Q: The target is the DUF2158 domain-containing protein from Enterococcus.

Target sequence: MNQFKVGQTVKLIKKLDEGLSAEIGDTGRIEAMDDDPEYPIGVFWFKDKDEEAVHPSEIIIVEEENQK

Starting nanobody sequence: EVQLLESGGGEVQPGGSLRLSCAASGFSFRFYPMSWYRQAPGKQREWVSVIKSSGSTKYAESVKGRFTISRDNAKNTLYLQMSSLRAEDTAVYYCAKHSGSSYYGPPDYWGQGTLVTVKP

Here is the predicted structure of the unmutated complex.
């Protein structure tokens, strides 16, 4: 939450929300920040192109680098 | 801030069809699962259907094959196409927003509801 911004690449490291389609290790891009009290971060997952809201503790920022 | 406004309810004959709409605002609609619930007079509110941001859908057994949930992320609108309506479908129908991708817990926000009456 505190350092997250739209445009950052993130990796899922924990599934508090068991309904997520993403799997631990998947990467995506933050595309929205909302005032939702639990899941305020909207992520576009690169692998399946799904868009899901996550809790800040479920993700970490991944430094930009070439990725497949 | 979050606002959900249902419309499209009314009276229909058994076997008839209706399409419900829910206009959503105040949040980034495309990232959150959305649900329809309903509450018949004197009964508890019950889950009807959910659609995830991915477009994946699930239905209560009582409505499978008759109801279709859909969403238009560009218009921030949730839909419920109801067909083959029966007397037991008479209820106030509510649009609801979930916080995360799980829909097992209660929704965060509810609309005011729209009444569907299937005539005897």
């Amino acid at each position: 939450m505190n350092q997250f911004k739209v445009g950052q690449t993130v990796k899922l490291i924990k599934k508090l929300d068991e309904g997520l389609s993403a799997e631990i290790g998947d990467t995506g891009r933050i595309e929205a920040m909302d005032d939702d009290p639990e899941y305020p971060i909207g992520v576009f997952w690169f692998k399946d192109k799904d868009e899901e809201a996550v809790h800040p503790s479920e993700i970490i920022i991944v430094e930009e680098e070439n990725q497949k | 801030e979050v606002q959900l406004l249902e419309s499209g309810g009314g009276e229909v004959q058994p076997g008839g069809s209706l399409r419900l709409s829910c206009a959503a605002s105040g949040f980034s609609f495309r990232f959150y699962p959305m649900s329809w619930y309903r509450q018949a007079p004197g009964k508890q509110r019950e889950w009807v259907s959910v659609i995830k941001s991915s477009g994946s859908t699930k239905y209560a057994e009582s409505v499978k094959g008759r109801f279709t949930i859909s969403r238009d992320n560009a218009k921030n609108t949730l839909y419920l196409q109801m067909s083959s309506l029966r007397a037991e479908d008479t209820a106030v129908y509510y649009c609801a927003k979930h916080s995360g991708s799980s829909y097992y817990g209660p929704p965060d926000y509810w609309g005011q509801g729209t009444l569907v009456t299937v005539k005897p």

A: All structures and binding changes here come from a model's prediction of each variant's interface, not from measurement.

Q: Round 1 makes p.Phe27Arg and p.Tyr32His in the binder's CDR1 loop, and p.Ser99Arg in CDR3. What happens?

A: Originally, Phe27 grazes target Asp34, Tyr32 rests against target Asp36 and Ala53 and hydrogen-bonds to the target's Tyr39 backbone, and Ser99 hydrogen-bonds to Asp36. Computed binding goes down, so the starting design remains the parent, the best so far. No reliable complex emerges to show which mutation is responsible.

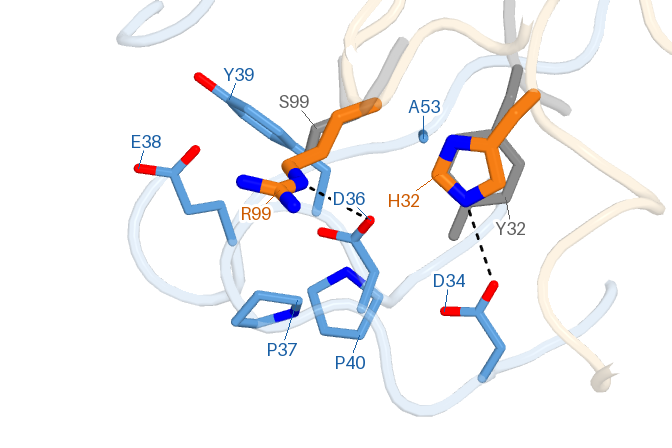
Binder p.Tyr32His and p.Ser99Arg, with old side chains gray, new ones orange, and target residues including Asp36, Tyr39 and Ala53 blue. Dashes in these pictures mark polar contacts in a single prediction; the text goes by what most predictions agree on, which may be fewer bonds.

Q: What about round 2, p.Asp108Arg in CDR3?

A: Asp108 sits near target Asp36, another negative charge. Predicted affinity is higher, and this becomes the parent. Arg108 lies against target Pro37 and forms a salt bridge with target Glu38. Either these contacts or relief from repulsion could explain the gain.

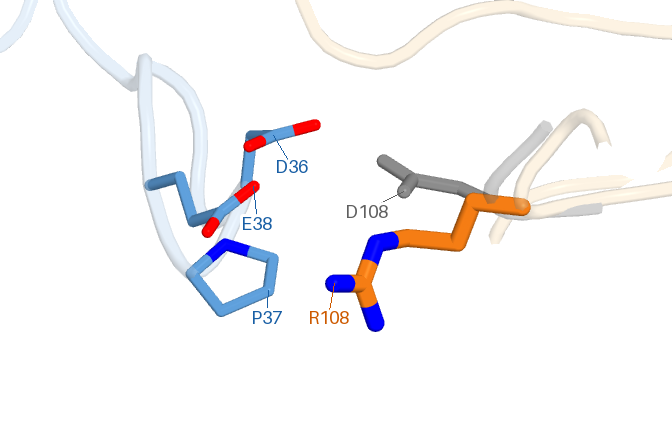
Binder p.Asp108Arg with target Asp36, Pro37 and Glu38.

Q: Round 3 is p.Ser101Ala, also in CDR3. How does it fare?

A: Ser101 touches target Gly19 and Leu20, and its backbone hydrogen-bonds to target Asp17. The modelled interaction is about the same, and the parent stays. Alanine preserves these contacts, suggesting that the hydroxyl is dispensable.

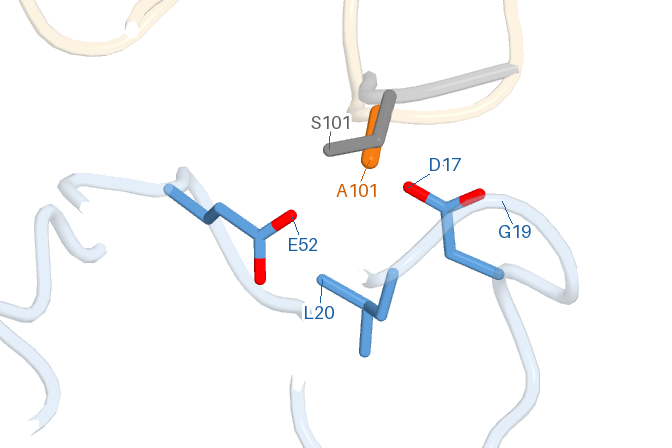
Binder p.Ser101Ala with target Asp17, Gly19, Leu20 and Glu52.

Q: And round 4, p.Ser54Asn in CDR2?

A: Ser54 only just reaches target Asp50. Computed binding hardly moves, so the mutation is not kept. The longer asparagine settles against Asp50, but that contact apparently adds little.

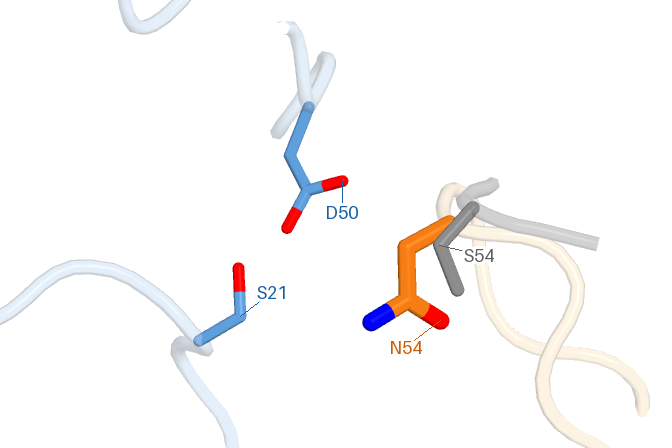
Binder p.Ser54Asn with target Ser21 and Asp50.

Q: Round 5 pairs p.Phe31Val in CDR1 with p.Ser53Gly in CDR2. What follows?

A: Phe31 lies across the target's strands, touching Glu31, Ala32, Gly42, Val43, Glu51, Glu52 and Ala53, with a hydrogen bond between its backbone and Ala53's. Binder Ser53 hydrogen-bonds to the target's Glu51 backbone. The pair underperforms in silico and is dropped. Val31 reaches only Gly42 and Glu51, and Gly53 makes no lasting contact. Binder Lys52 gains a salt bridge to target Glu52, and binder Ser54 gains packing and a hydrogen bond with target Asp50. These probably cannot replace the broad aromatic ring and Ser53's bond, though the two mutations' effects are not separated.

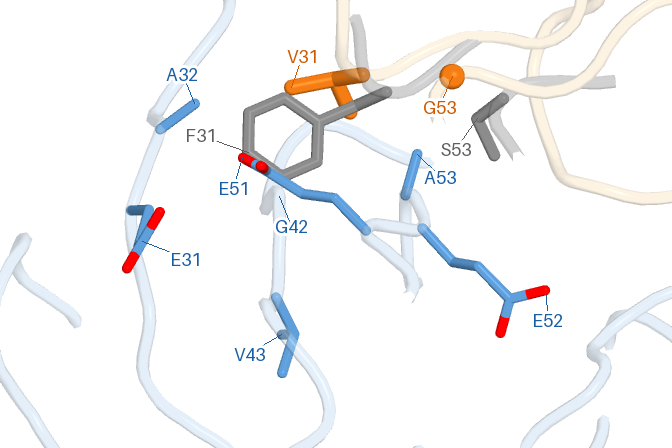
Binder p.Phe31Val and p.Ser53Gly with target residues including Gly42, Glu51 and Ala53.

Q: What do p.Ser28Ile and p.Arg30Val in CDR1, plus p.Lys97His in CDR3, do in round 6?

A: Ser28 hydrogen-bonds to target Asp34 through backbone and side chain, while Arg30 and Lys97 form salt bridges with target Glu51 and Asp36, respectively. Predicted affinity is far lower, and the parent stands. The model cannot place this binder reliably. Stripping these acidic residues of their partners is a plausible cause, but no single mutation can be blamed.

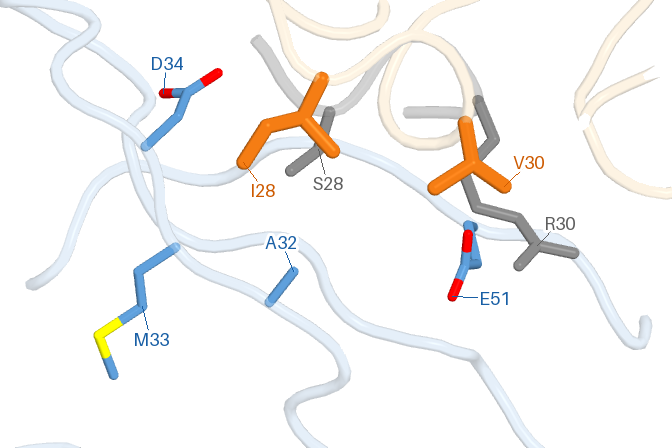
Binder p.Ser28Ile and p.Arg30Val with target Ala32, Met33, Asp34 and Glu51.

Q: Round 7 combines p.Ser28Thr and p.Arg108Asp. What is the result?

A: Ser28 bonds to target Asp34, and Arg108 meets target Pro37 and Glu38. The modelled interaction gets much weaker, so neither is kept. There is no dependable structure to inspect. Returning a negative charge near target Asp36 probably hurts, and threonine may contribute.

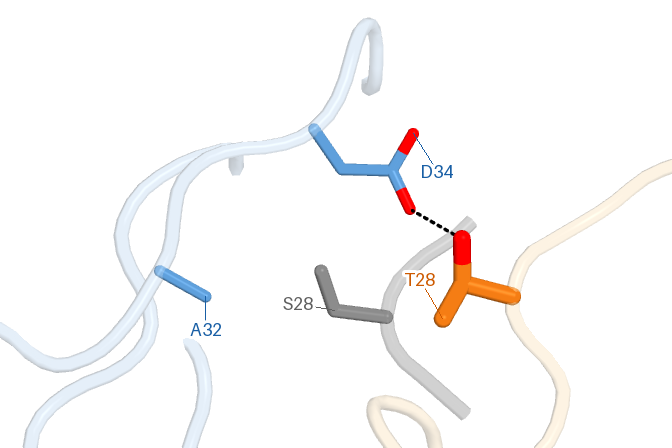
Binder p.Ser28Thr with target Ala32 and Asp34.

Q: How about round 8, with p.Ser56Ala and p.Lys58Tyr in CDR2, alongside p.Ser101Ala?

A: Ser56 and Lys58 have no consistent target contact, while Ser101 meets target Asp17, Gly19 and Leu20. Predicted affinity is essentially unchanged, and the parent stays. Ala56 and Tyr58 also remain off the interface, and Ala101 keeps serine's contacts, which likely explains the tolerance.

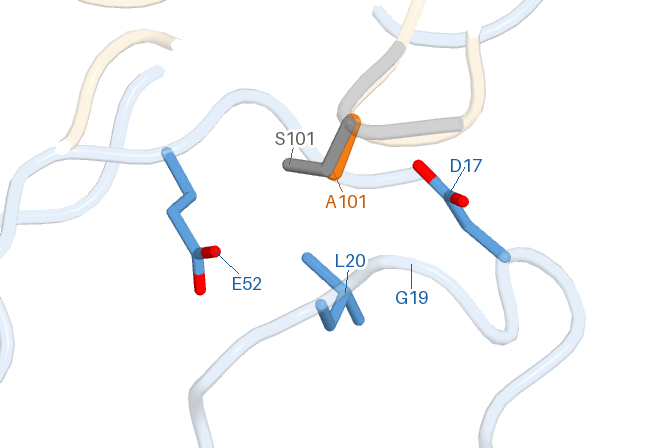
Binder p.Ser101Ala with target Asp17, Gly19, Leu20 and Glu52.

Q: Round 9 makes p.Ser99Lys alone. What happens?

A: Ser99 hydrogen-bonds to target Asp36. The mutation is computed to be strongly unfavorable and is discarded. No trustworthy binding arrangement appears. Although lysine complements aspartate in charge, the site may need a short side chain with a well-placed hydroxyl.

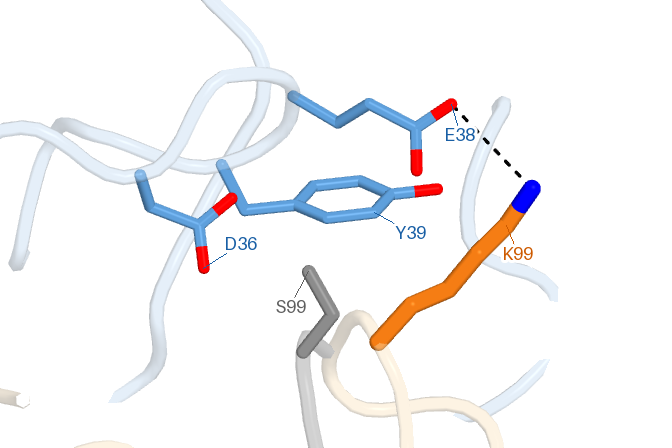
Binder p.Ser99Lys with target Asp36, Glu38 and Tyr39.

Q: And p.Ser99Pro with p.Arg108Asp, in round 10?

A: Ser99 engages target Asp36, and Arg108 the adjoining target residues Pro37 and Glu38. Computed binding goes down sharply, leaving the parent in place. The complex is too uncertain to read. Proline lacks a hydroxyl and constrains the backbone, while aspartate may restore repulsion, so both could contribute.

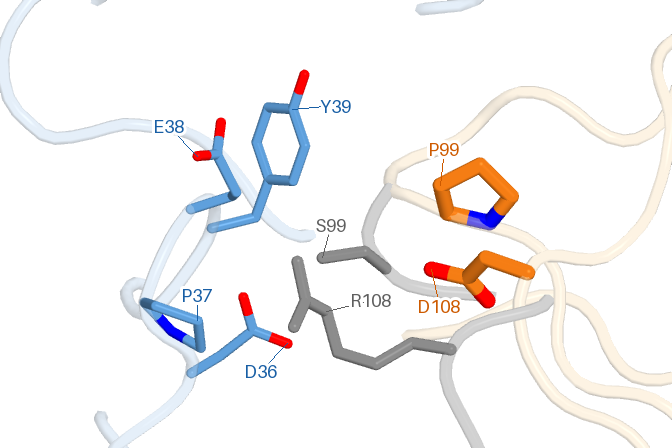
Binder p.Ser99Pro and p.Arg108Asp with target Asp36, Pro37, Glu38 and Tyr39.

Q: What does round 11, p.Arg108Ser, show?

A: Arg108 has its packing with target Pro37 and its salt bridge to target Glu38. The swap is computed to be roughly neutral, and the parent keeps arginine. Ser108 loses both contacts and merely brushes target Asp36. This suggests that round 2's gain comes mainly from removing the negative charge.

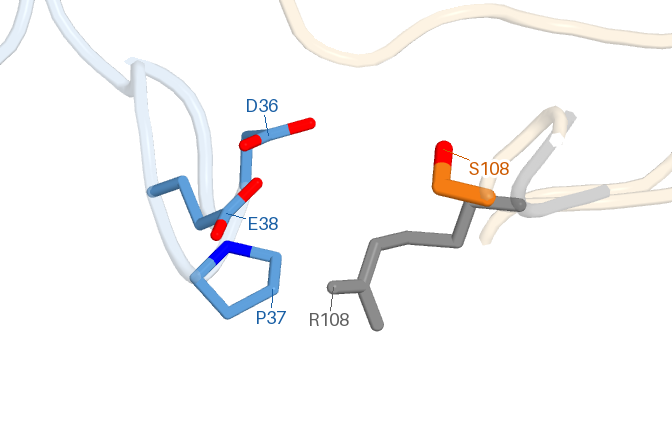
Binder p.Arg108Ser with target Asp36, Pro37 and Glu38.

Q: Round 12 brings p.Gly100Ala and p.Tyr109Trp, both in CDR3. How do they fare?

A: Gly100 lightly touches target Asp17 and Tyr39, and Tyr109 skims target Pro37. The pair outperforms the parent in silico and is carried forward. Ala100 now packs against Asp17 and Tyr39, and Trp109 against Pro37, although binder Ser101 loses target Leu20. Closer packing at either position could account for the gain.

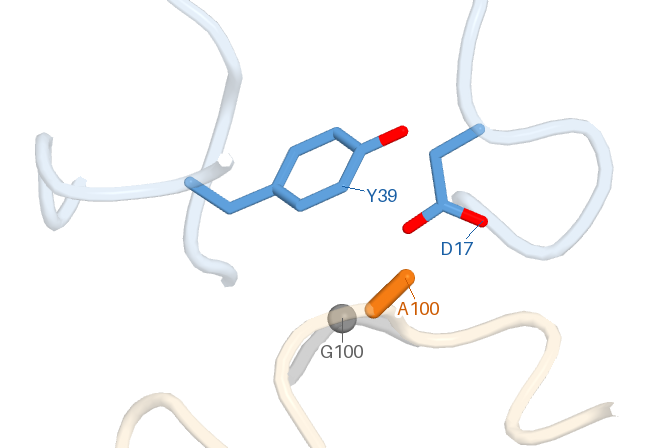
Binder p.Gly100Ala with target Asp17 and Tyr39.

Q: Round 13 combines p.Ser54Asn with CDR3's p.Tyr103Thr and p.Trp109Tyr. What follows?

A: Ser54 grazes target Asp50, Tyr103 has no stable target contact, and Trp109 rests on target Pro37. The modelled interaction gets stronger, and all three enter the parent. Asn54 packs against Asp50, Thr103 stays unengaged, Tyr109 only skims Pro37, and binder Ser101 regains target Leu20. The contacts do not clearly explain the gain, since Asn54 alone makes little difference in round 4.

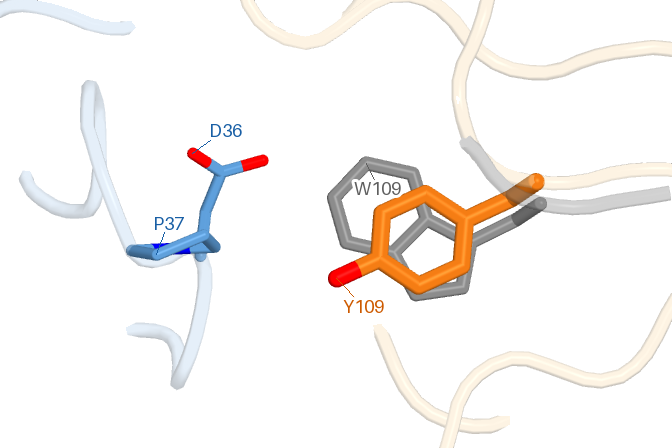
Binder p.Trp109Tyr with target Asp36 and Pro37.

Q: What about p.Ser28Thr, p.Ser99Pro and p.Ala100Gly in round 14?

A: Ser28 and Ser99 hydrogen-bond to target Asp34 and Asp36, respectively, and Ala100 sits against target Tyr39. Predicted affinity is much lower, so the parent holds. Thr28 keeps the bonds to Asp34, but Pro99 trades the Asp36 bond for packing against Tyr39, and Gly100 scarcely reaches target Asp17 and Tyr39. Binder Arg30 also loses its salt bridge to target Glu31 and packing with target Glu51, and binder Phe31 loses target Val43. The CDR3 mutations may shift the wider interface, though none is isolated here.

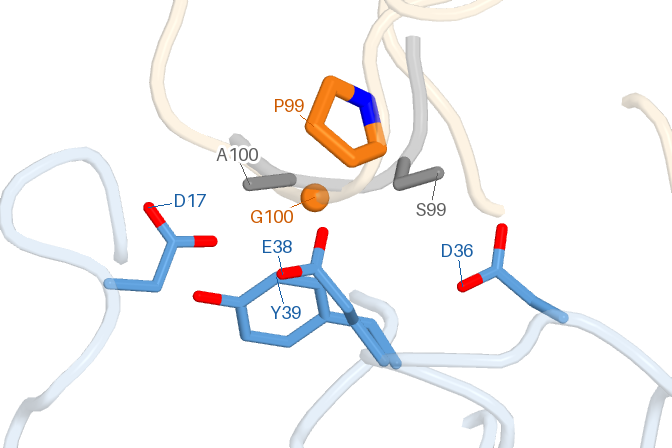
Binder p.Ser99Pro and p.Ala100Gly with target Asp17, Asp36, Glu38 and Tyr39.

Q: Round 15 pairs p.Lys52Thr in CDR2 with p.Ser99His. What is the result?

A: Lys52 hydrogen-bonds to the target's Gly19 backbone, and Ser99 to target Asp36. Computed binding falls steeply, and both mutations are dropped. The model finds no convincing placement. Losing either bond could matter, as threonine has less reach than lysine and histidine is bulkier than serine.

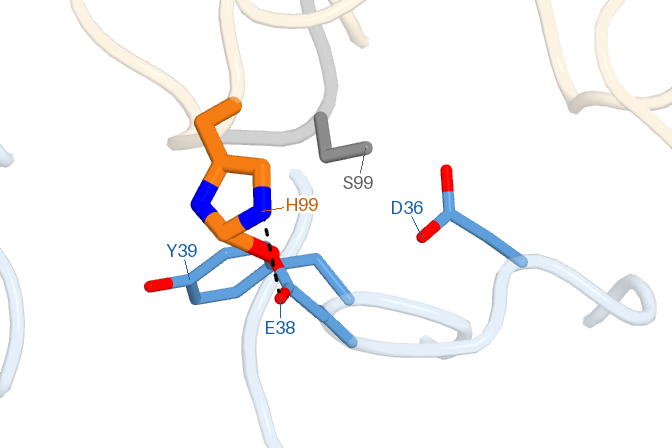
Binder p.Ser99His with target Asp36, Glu38 and Tyr39.

Q: How do p.Phe27Ile, p.Phe31Leu and p.Ser99Gly fare in round 16?

A: Phe27 brushes target Asp34, Phe31 covers the target's strands around Gly42 and Ala53, and Ser99 bonds to target Asp36. The combination underperforms by a wide margin in silico and is not kept. Its contacts cannot be assigned with confidence. Leucine lacks the flat ring and glycine the hydroxyl, both plausible causes, but the individual effects are unknown.

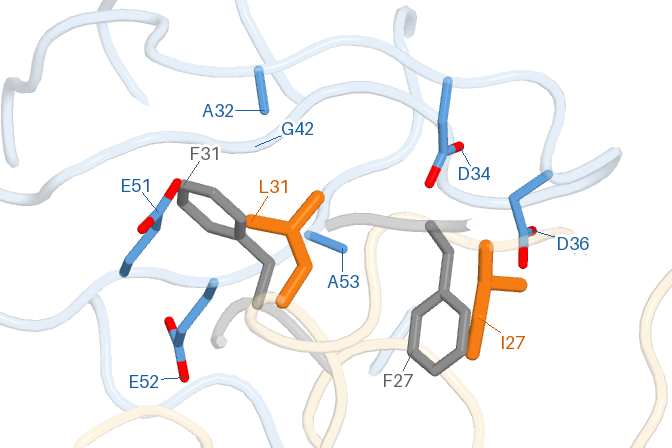
Binder p.Phe31Leu and p.Phe27Ile with target residues including Asp34, Gly42 and Ala53.

Q: And round 17, p.Ala100Gly alone?

A: Ala100 packs against target Tyr39. The modelled interaction gets weaker, so alanine stays. Gly100 makes only glancing contact with target Asp17 and Tyr39. This isolates a benefit of alanine, probably from its methyl group meeting the ring or from a less flexible loop.

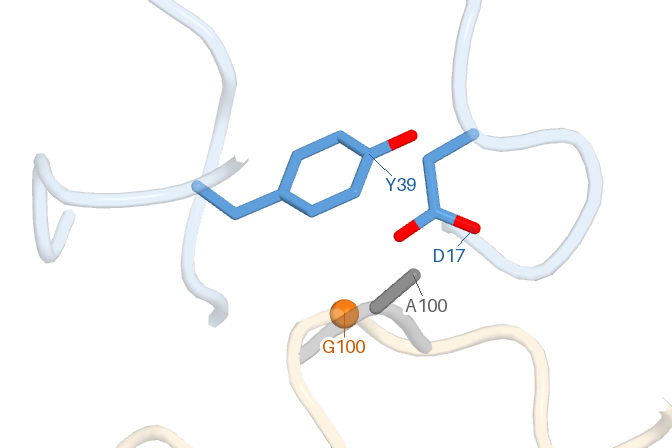
Binder p.Ala100Gly with target Asp17 and Tyr39.

Q: Which design is best overall?

A: The round 13 design, which differs from the start by p.Ser54Asn, p.Gly100Ala, p.Tyr103Thr and p.Asp108Arg. Its predicted affinity is far higher than the starting design's, and its interface is modelled with moderate confidence.

Final sequence: EVQLLESGGGEVQPGGSLRLSCAASGFSFRFYPMSWYRQAPGKQREWVSVIKSNGSTKYAESVKGRFTISRDNAKNTLYLQMSSLRAEDTAVYYCAKHSASSTYGPPRYWGQGTLVTVKP

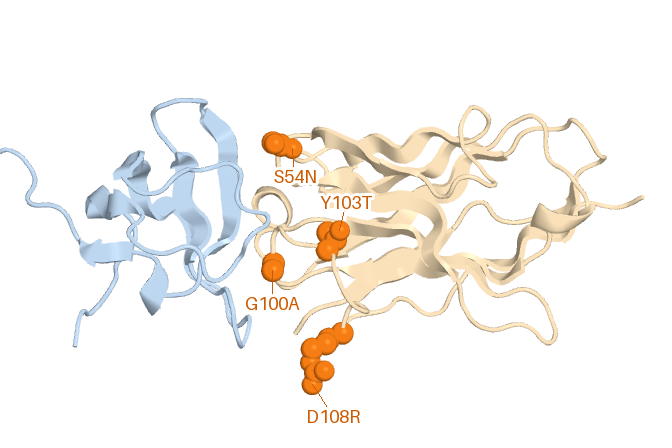
The whole final complex, with the target pale blue, the binder pale orange, and side chains that differ from the start as orange spheres.

Q: What does this target want from a binder?

A: The predictions favor an aromatic residue on the target's strands, surrounded by well-placed polar partners for its acidic surface. Binder Phe31 supplies the ring. Binder Ser28 and Tyr32 hydrogen-bond to target Asp34, binder Arg30 pairs with target Glu31 and Glu51, and binder Lys97 with target Asp36. Binder Lys52 and Ser53 bond to the target's backbone. These positions change only in combinations, so their individual importance is inferred.

The evidence is more direct at four CDR3 positions. The predictions favor serine at 99, facing target Asp36, and alanine over glycine at 100, against target Tyr39. Position 101 accepts serine or alanine, with its backbone and that of binder Ser102 holding target Asp17. At 108, arginine and serine serve about equally.

The predictions argue against aspartate at 108 and, less directly, against smaller aliphatic residues at 31. They also warn against adding positive charge just because the target is acidic: lysine at 99 sharply lowers computed binding, and every variant that replaces Ser99 underperforms in silico.